Mutating a minibinder against an N-acetyltransferase

Our target was an N-acetyltransferase from the Alteromonas/Salinimonas group, with this sequence: MILTIRPEQPADISPIREVVKQAFHHAEHTNQREHAIVDALREAKELYLSRVAERDGQMIGHIAVCRIHISHGHKGWFGIGPVSVIPEYQGKGGGSRLIQSTLEQLEESGAKGCVLVGDPAYYTRFGFEQVNSLTFSGIPQGYFLARSFGKGFPKGEVSYPAAFGSSDKAV

We started from this minibinder: NLKEEYEEVLEEFMKLAPDYFGAAVFATEIRRLLRAGDEEKVDEFRRRLIEEFRREIEKLRAAQ

Modelled complex:
Amino acid sequence: MILTIRPEQPADISPIREVVKQAFHHAEHTNQREHAIVDALREAKELYLSRVAERDGQMIGHIAVCRIHISHGHKGWFGIGPVSVIPEYQGKGGGSRLIQSTLEQLEESGAKGCVLVGDPAYYTRFGFEQVNSLTFSGIPQGYFLARSFGKGFPKGEVSYPAAFGSSDKAV
Amino acid sequence: NLKEEYEEVLEEFMKLAPDYFGAAVFATEIRRLLRAGDEEKVDEFRRRLIEEFRREIEKLRAAQ
């Protein structure tokens, strides 16, 4: 599958919202609002990277990277997610391409590392691993993963931006 | 218990949809509710997510 991966532009905000809605349509039944989270991160200036995947002029995927907080003030660490691929392209490598391209961009930008929530059987191929020094509760054990671009891992409790979790107020 | 059921269902879903990355959103909301002392709302939120992910698991398995 041939994909172009590029940064978000102002005209992409509505298409991105639609791609995220389509990727997470199951979340609509729980009032879960991944599309509103991307908008909220952008408004709060916590959206560090926003990149789209296109095929034949169609936007088929999006990836968000936000700043995260690690207790004791470690800087240079970022959270990957949400990552969105429209249903007909799920399981076909679009998400993998978005992740790999974004990891390269983060490393080039001087980031020290990043975290995500995902299946370790899938994400170890991207250099992610479970590390005991970083904690994030509320998910299945072993599903909070980190990748360092340098000298190992800081110690602390990880928090995503408040905008990441507060989406029930969106109009 | 409800926490364990939620984590098992979410794990099953993430194995079937390995490029799904939204779970940190749910965890962040649960942590917010716990910090606010809203344990009843945490249970309600987990029940909703369990139901939703079970339906999505059924859809994904039926599509194979």

Every structure and outcome here came from a model's prediction, and none from an experiment.

The first step made Y20M and V25I. Judged against the starting design, our first reference, the predicted hold on the target was neither firmer nor looser. Loop position 20 traded the target's H26 for A23 and Q90 while keeping F24. Position 25, on the binder's second helix, stayed against the target's I37 and F164 and exchanged Q32 for E34. These largely hydrophobic replacements seemed to rearrange the packing without improving it, and neither was kept.

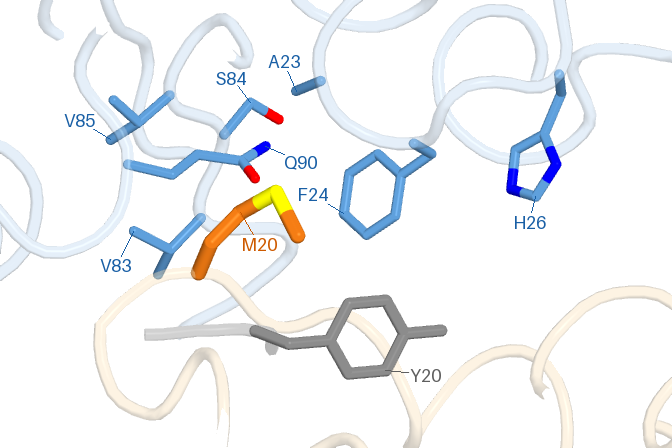
Y20M near the target's A23, F24, H26 and Q90, with the old side chain in gray, the new one in orange and target residues in blue. The close-ups each come from a single predicted structure, whose polar contacts are dashed; the text counts only contacts that most of the models share.

When we made F21P and R31Q, predicted binding stayed put. The phenylalanine near the start of helix 2 had only grazed the target, whereas proline settled against its F24 and P82. Further along, arginine had formed a salt bridge with the target's E157 and hydrogen bonds to S159 and the V158 backbone. Glutamine gave those up and rested on F136. Gains and losses may have cancelled, and the reference stood.

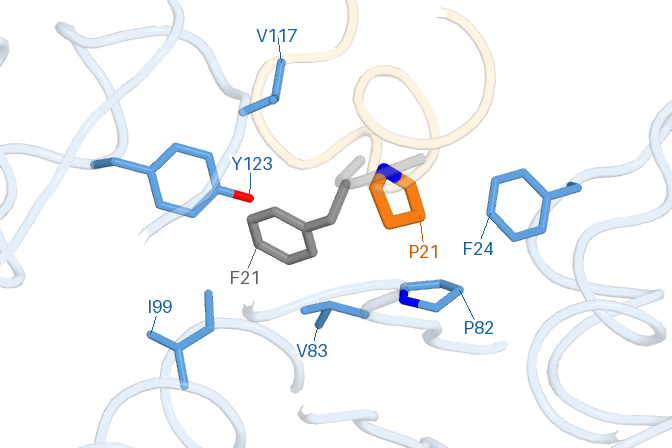
F21P beside the target's F24, P82 and V83.

Next came M14L with R31Q, and modelled binding was better than that of the reference. Leucine, on helix 1, kept the target's Y143 but let go of P140. This time Q31 both lay on the target's F136 and hydrogen-bonded to E157 and the V158 backbone, as a neutral amide can. The binder also shifted, bringing its F21 onto the target's I37 and its F26 onto V171. Since R31Q had just appeared in a tie, its effect may have depended on its partner. Both mutations entered the reference.

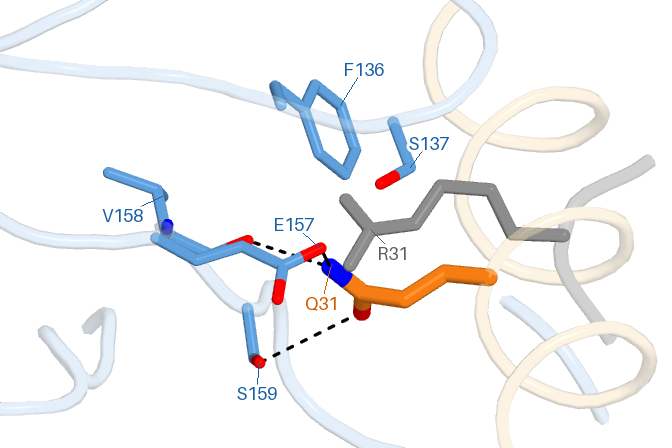
R31Q with the target's F136, E157, V158 and S159.

Carrying D19G and I30V, the design was predicted to be a weaker binder than the reference. Both positions had been marginal: loop residue 19 brushed the target's F24 before and after, and residue 30 lost a faint touch on G138. Elsewhere, the binder's F26, E29 and R48 released the target's tail at K169 and V171. Glycine may have loosened the loop, or valine the helix, but the local contacts explained little.

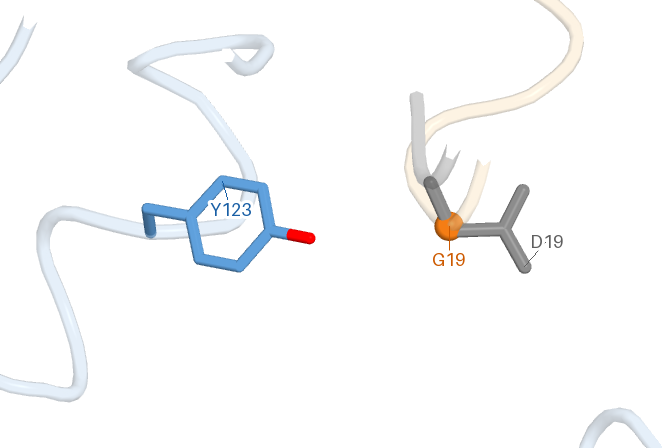
D19G near the target's Y123.

We then tried E29Y and L34Q, both on helix 2, and the computed hold was looser than the reference's. Glutamate had lain against the target's K169, an opposite charge, while tyrosine moved to D168. The binder's R48 also lost its hydrogen bond to the K169 backbone. Position 34 only skimmed the target's S137 either way. Removing an acid beside a lysine was a plausible cost, though we could not separate the two mutations.

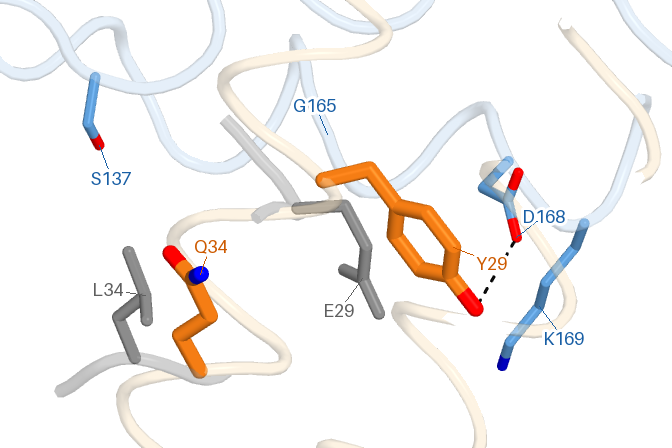
E29Y and L34Q with the target's S137, D168 and K169.

With E11L and F21N, predicted binding stayed where it was. Leucine added the target's P140 to the existing contact with Y143. Asparagine gave up most of phenylalanine's partners, including the target's I37 and F164, but kept P82 and hydrogen-bonded to the V83 backbone. The binder shifted and lost contacts with the target's tail. It looked like an even trade, so we kept the reference.

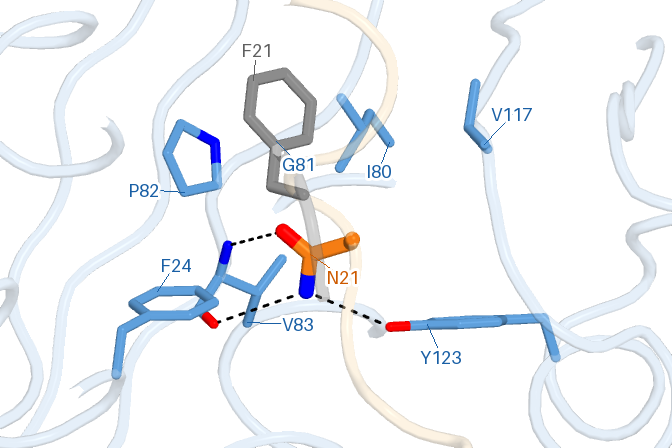
F21N beside the target's G81, P82 and V83.

After E7L and E11A, two mutations on helix 1, computed binding was better than the reference's. Glutamate 7 had reached only the target's P140, whereas leucine covered G138, I139 and P140. Alanine 11 left the target's Y143 for P140, and the binder's L14 regained that proline too. This stretch of the target has no charged side chains, so replacing two acids with nonpolar residues probably suited it. The pair was carried forward.

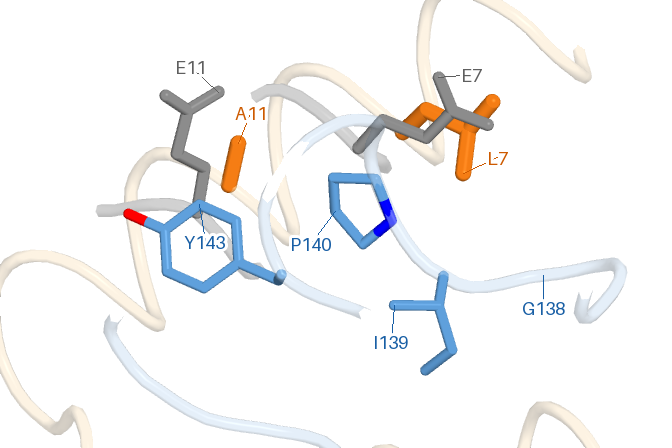
E7L and E11A along the target's G138, I139, P140 and Y143.

With L10A and A24G, the design was expected to be a far weaker binder than the reference. Alanine 10 still met the target's P140, though with less side chain to offer. Position 24 went from resting on the target's V117 to hardly reaching it, and the binder moved. Both mutations removed nonpolar bulk, and glycine tends to destabilize helices, so either poorer packing or a less stable helix 2 could have been responsible.

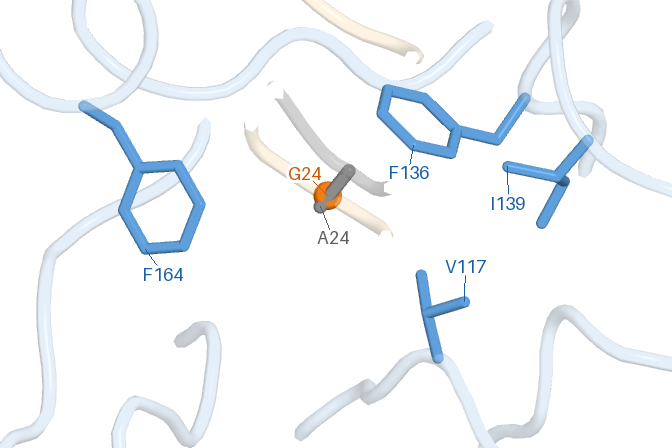
A24G near the target's V117, F136 and F164.

The next step combined A11I and E56A, and the predicted hold was looser. Isoleucine added the target's Y143 to P140, but its binder neighbors suffered: L7 lost G138 and L14 lost P140. Position 56, on helix 3, had little contact before or after. The branched side chain may have crowded helix 1, although leucine at 11 had been part of a tie earlier, so size alone was an uncertain explanation.

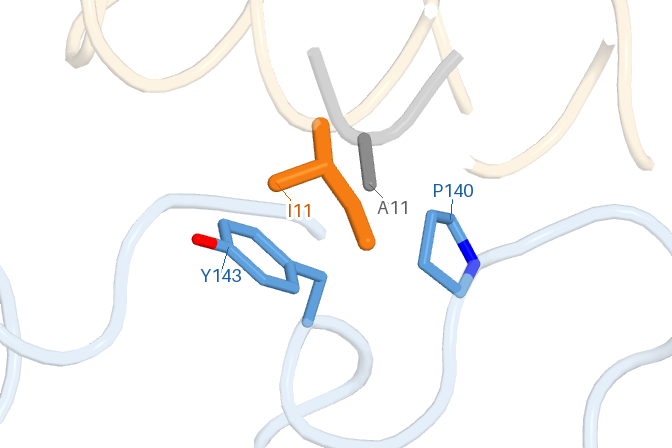
A11I against the target's P140 and Y143.

When we made F21G and A27W, predicted binding went down sharply. F21 had nestled among the target's E34, I37, G81, P82 and F164, and A27 had sat against F136, G138 and I139. The variant could not be placed on the target with any confidence, so we had no new contacts to read. Glycine may have left a cavity, tryptophan may not have fitted, or both.

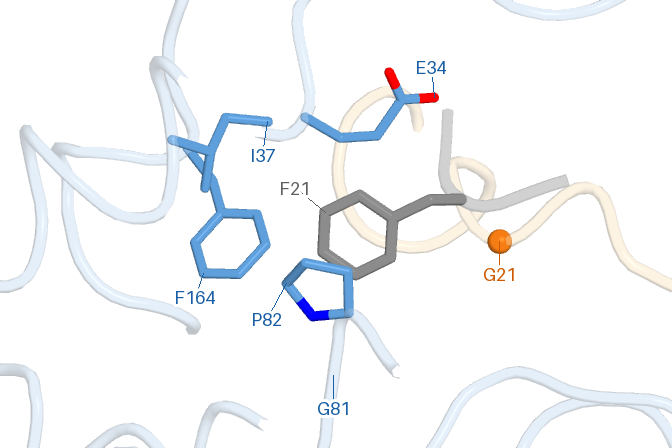
F21G, with the variant laid onto the earlier design's pose, among the target's E34, I37, G81, P82 and F164.

Following L10I and F53V, modelled binding was worse than the reference's. Isoleucine kept leucine's contact with the target's P140, but on helix 3, valine no longer reached V171 as phenylalanine had. The binder shifted, and its L14 slipped off P140. Lost reach was one likely cause, and both new residues were also beta-branched, which helices accommodate less readily.

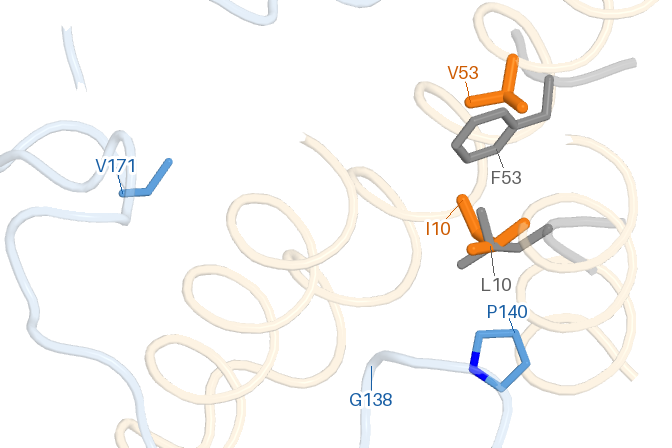
L10I and F53V with the target's G138, P140 and V171.

Carrying F26Y and L34M, the design was again predicted to bind more weakly. Phenylalanine had lain across the target's K169, A170 and V171, while tyrosine left them and hydrogen-bonded to Q32. As the binder moved, its R48 and E52 lost their bonds to the backbone of that same tail. Position 34 had no lasting contact in either form. The added hydroxyl may have favored a polar partner at the tail's expense.

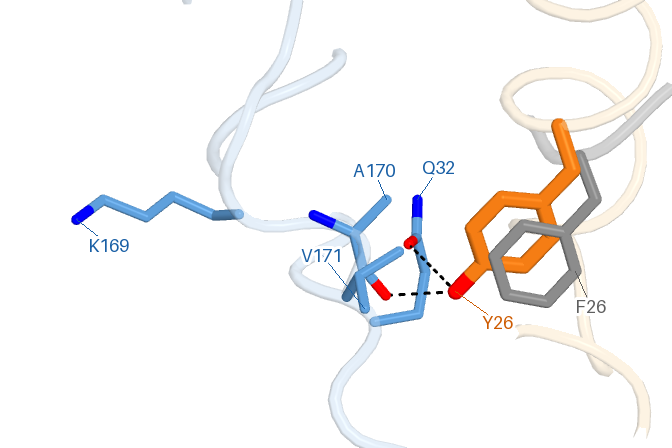
F26Y with the target's Q32, K169, A170 and V171.

A11E and Q31R restored two starting residues, and the computed hold was far looser than the reference's. The binder adopted a different pose altogether. Position 11 lost the target's P140, and arginine abandoned F136, E157 and V158 to form salt bridges with the target's E34 and D168. Notice that new salt bridges did not rescue it. Residues tolerated at the start apparently fitted the altered binder poorly.

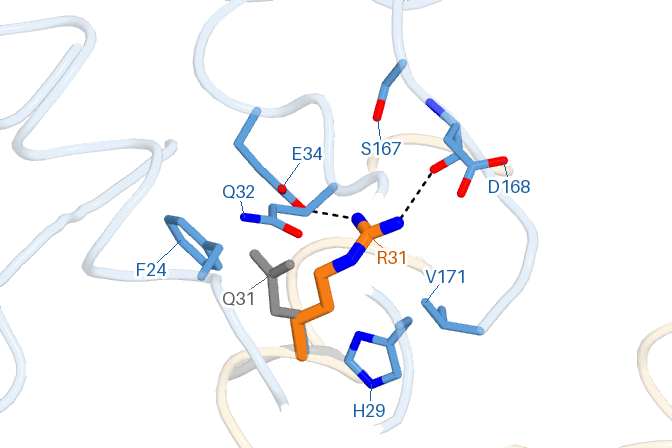
Q31R, with the old binder laid onto the new pose, near the target's F24, Q32, E34, D168 and V171.

When we paired F21P with A24T, predicted binding went up. Proline kept the target's E34, I37 and P82, gave up G81 and F164, and added F24. Its rigid ring is often comfortable in a helix's first turn. Threonine left the target's V117 for three aromatic residues, F136, Y160 and F164, perhaps filling the space better than alanine. F21P had earlier been part of a tie, but with another partner and reference, so the credit stayed shared. Both mutations were kept.

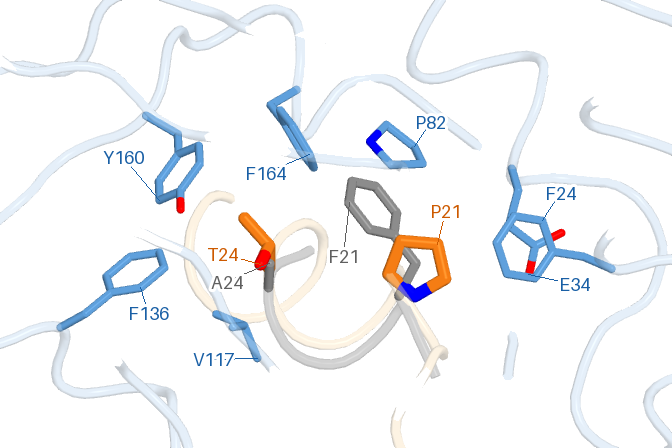
F21P and A24T among the target's F24, E34, P82, F136, Y160 and F164.

We returned to D19G and I30V, and modelled binding was far worse than that of the new reference. Residue 19 still only grazed the target, and residue 30 had no stable contact before or after. Yet the binder's L14, P18 and F26 lost the target's P140, D119 and K169, respectively. Two setbacks with this pair suggested that at least one of the original residues supported the binder's own shape.

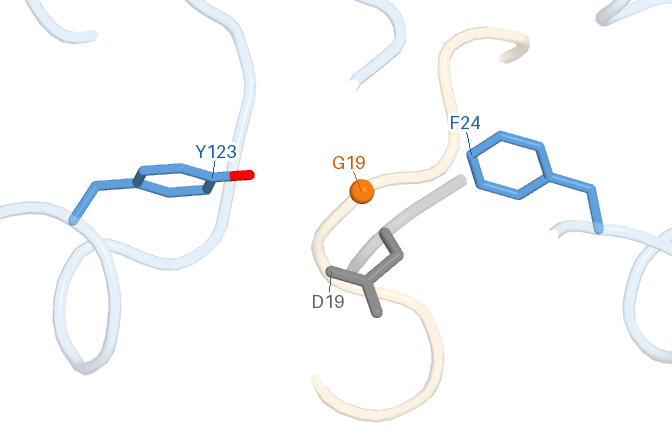
D19G near the target's F24 and Y123.

With E8R and T28V, the design was expected to be a much weaker binder. Position 8 made no lasting target contact with either charge. Valine kept threonine's contact with the target's G165 and added F136 and Y160, but the binder's P21 lost I37 and its F26 lost K169 and A170. The missing hydroxyl or the reversed charge might have mattered, and the contacts did not settle which.

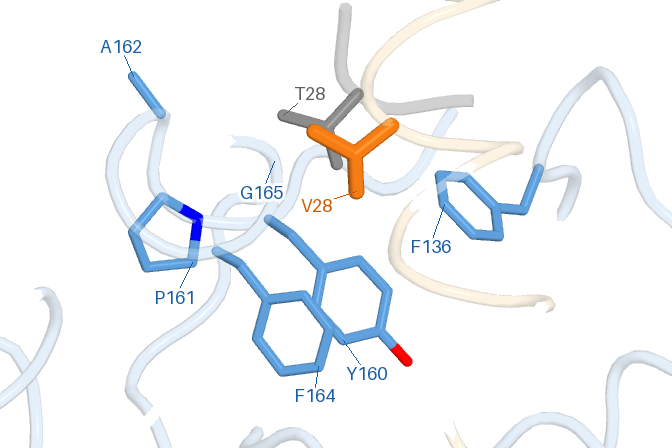
T28V with the target's F136, Y160 and G165.

For F26L and Q31F, the predicted hold was far looser than the reference's. Leucine lost the target's K169, A170 and V171 and only brushed T30. Phenylalanine at 31 had no way to replace glutamine's hydrogen bonds to the target's E157 and V158 backbone, and it scarcely met the surface. The binder shifted, probably because two anchors had gone at once.

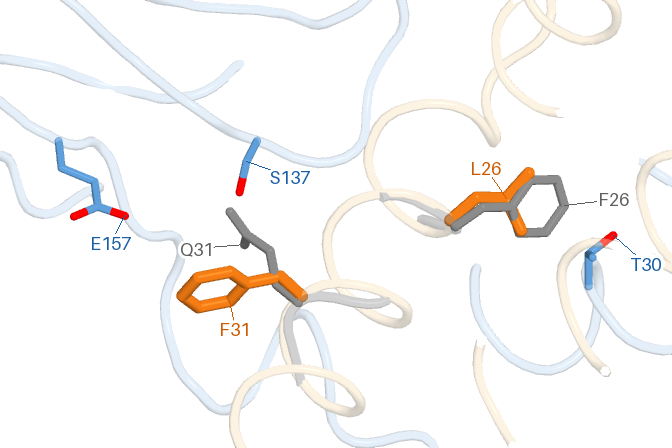
Q31F and F26L, with the old binder laid onto the new pose, near the target's T30, S137 and E157.

The best design overall was the reference reached with F21P and A24T, which also carried E7L, E11A, M14L and R31Q. It had a confidently modelled interface and was predicted to bind far better than the start. Here was its sequence: NLKEEYLEVLAEFLKLAPDYPGATVFATEIQRLLRAGDEEKVDEFRRRLIEEFRREIEKLRAAQ

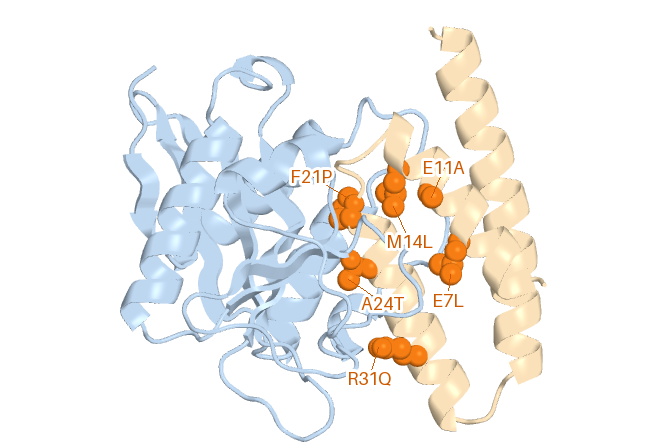
The whole final complex, with the target in pale blue, the binder in pale orange and side chains that differ from the start as orange spheres.

So what did this target want? With the caution that mutations always came in pairs, the predictions favored a nonpolar face on helix 1, with L7, L10, a small A11 and L14 around the target's P140. On helix 2, they favored a compact P21 against the target's F24, I37 and P82, T24 against its aromatic cluster, V25 on I37 and F164, a small A27 by G138 and T28 by G165. They favored a neutral hydrogen-bonding Q31 facing the target's E157 and V158. The target's tail, K169 to V171, was held by the binder's aromatic F26 and F53, an acidic E29 beside the lysine, and backbone hydrogen bonds from R48 and E52.

The predictions disfavored variants with glycine at binder positions 19, 21 or 24, tryptophan at 27, valine at 28, a replacement for F26, or the charges restored at 11 and 31. Above all, they gave little reward for a new contact at one position when established ones were lost nearby.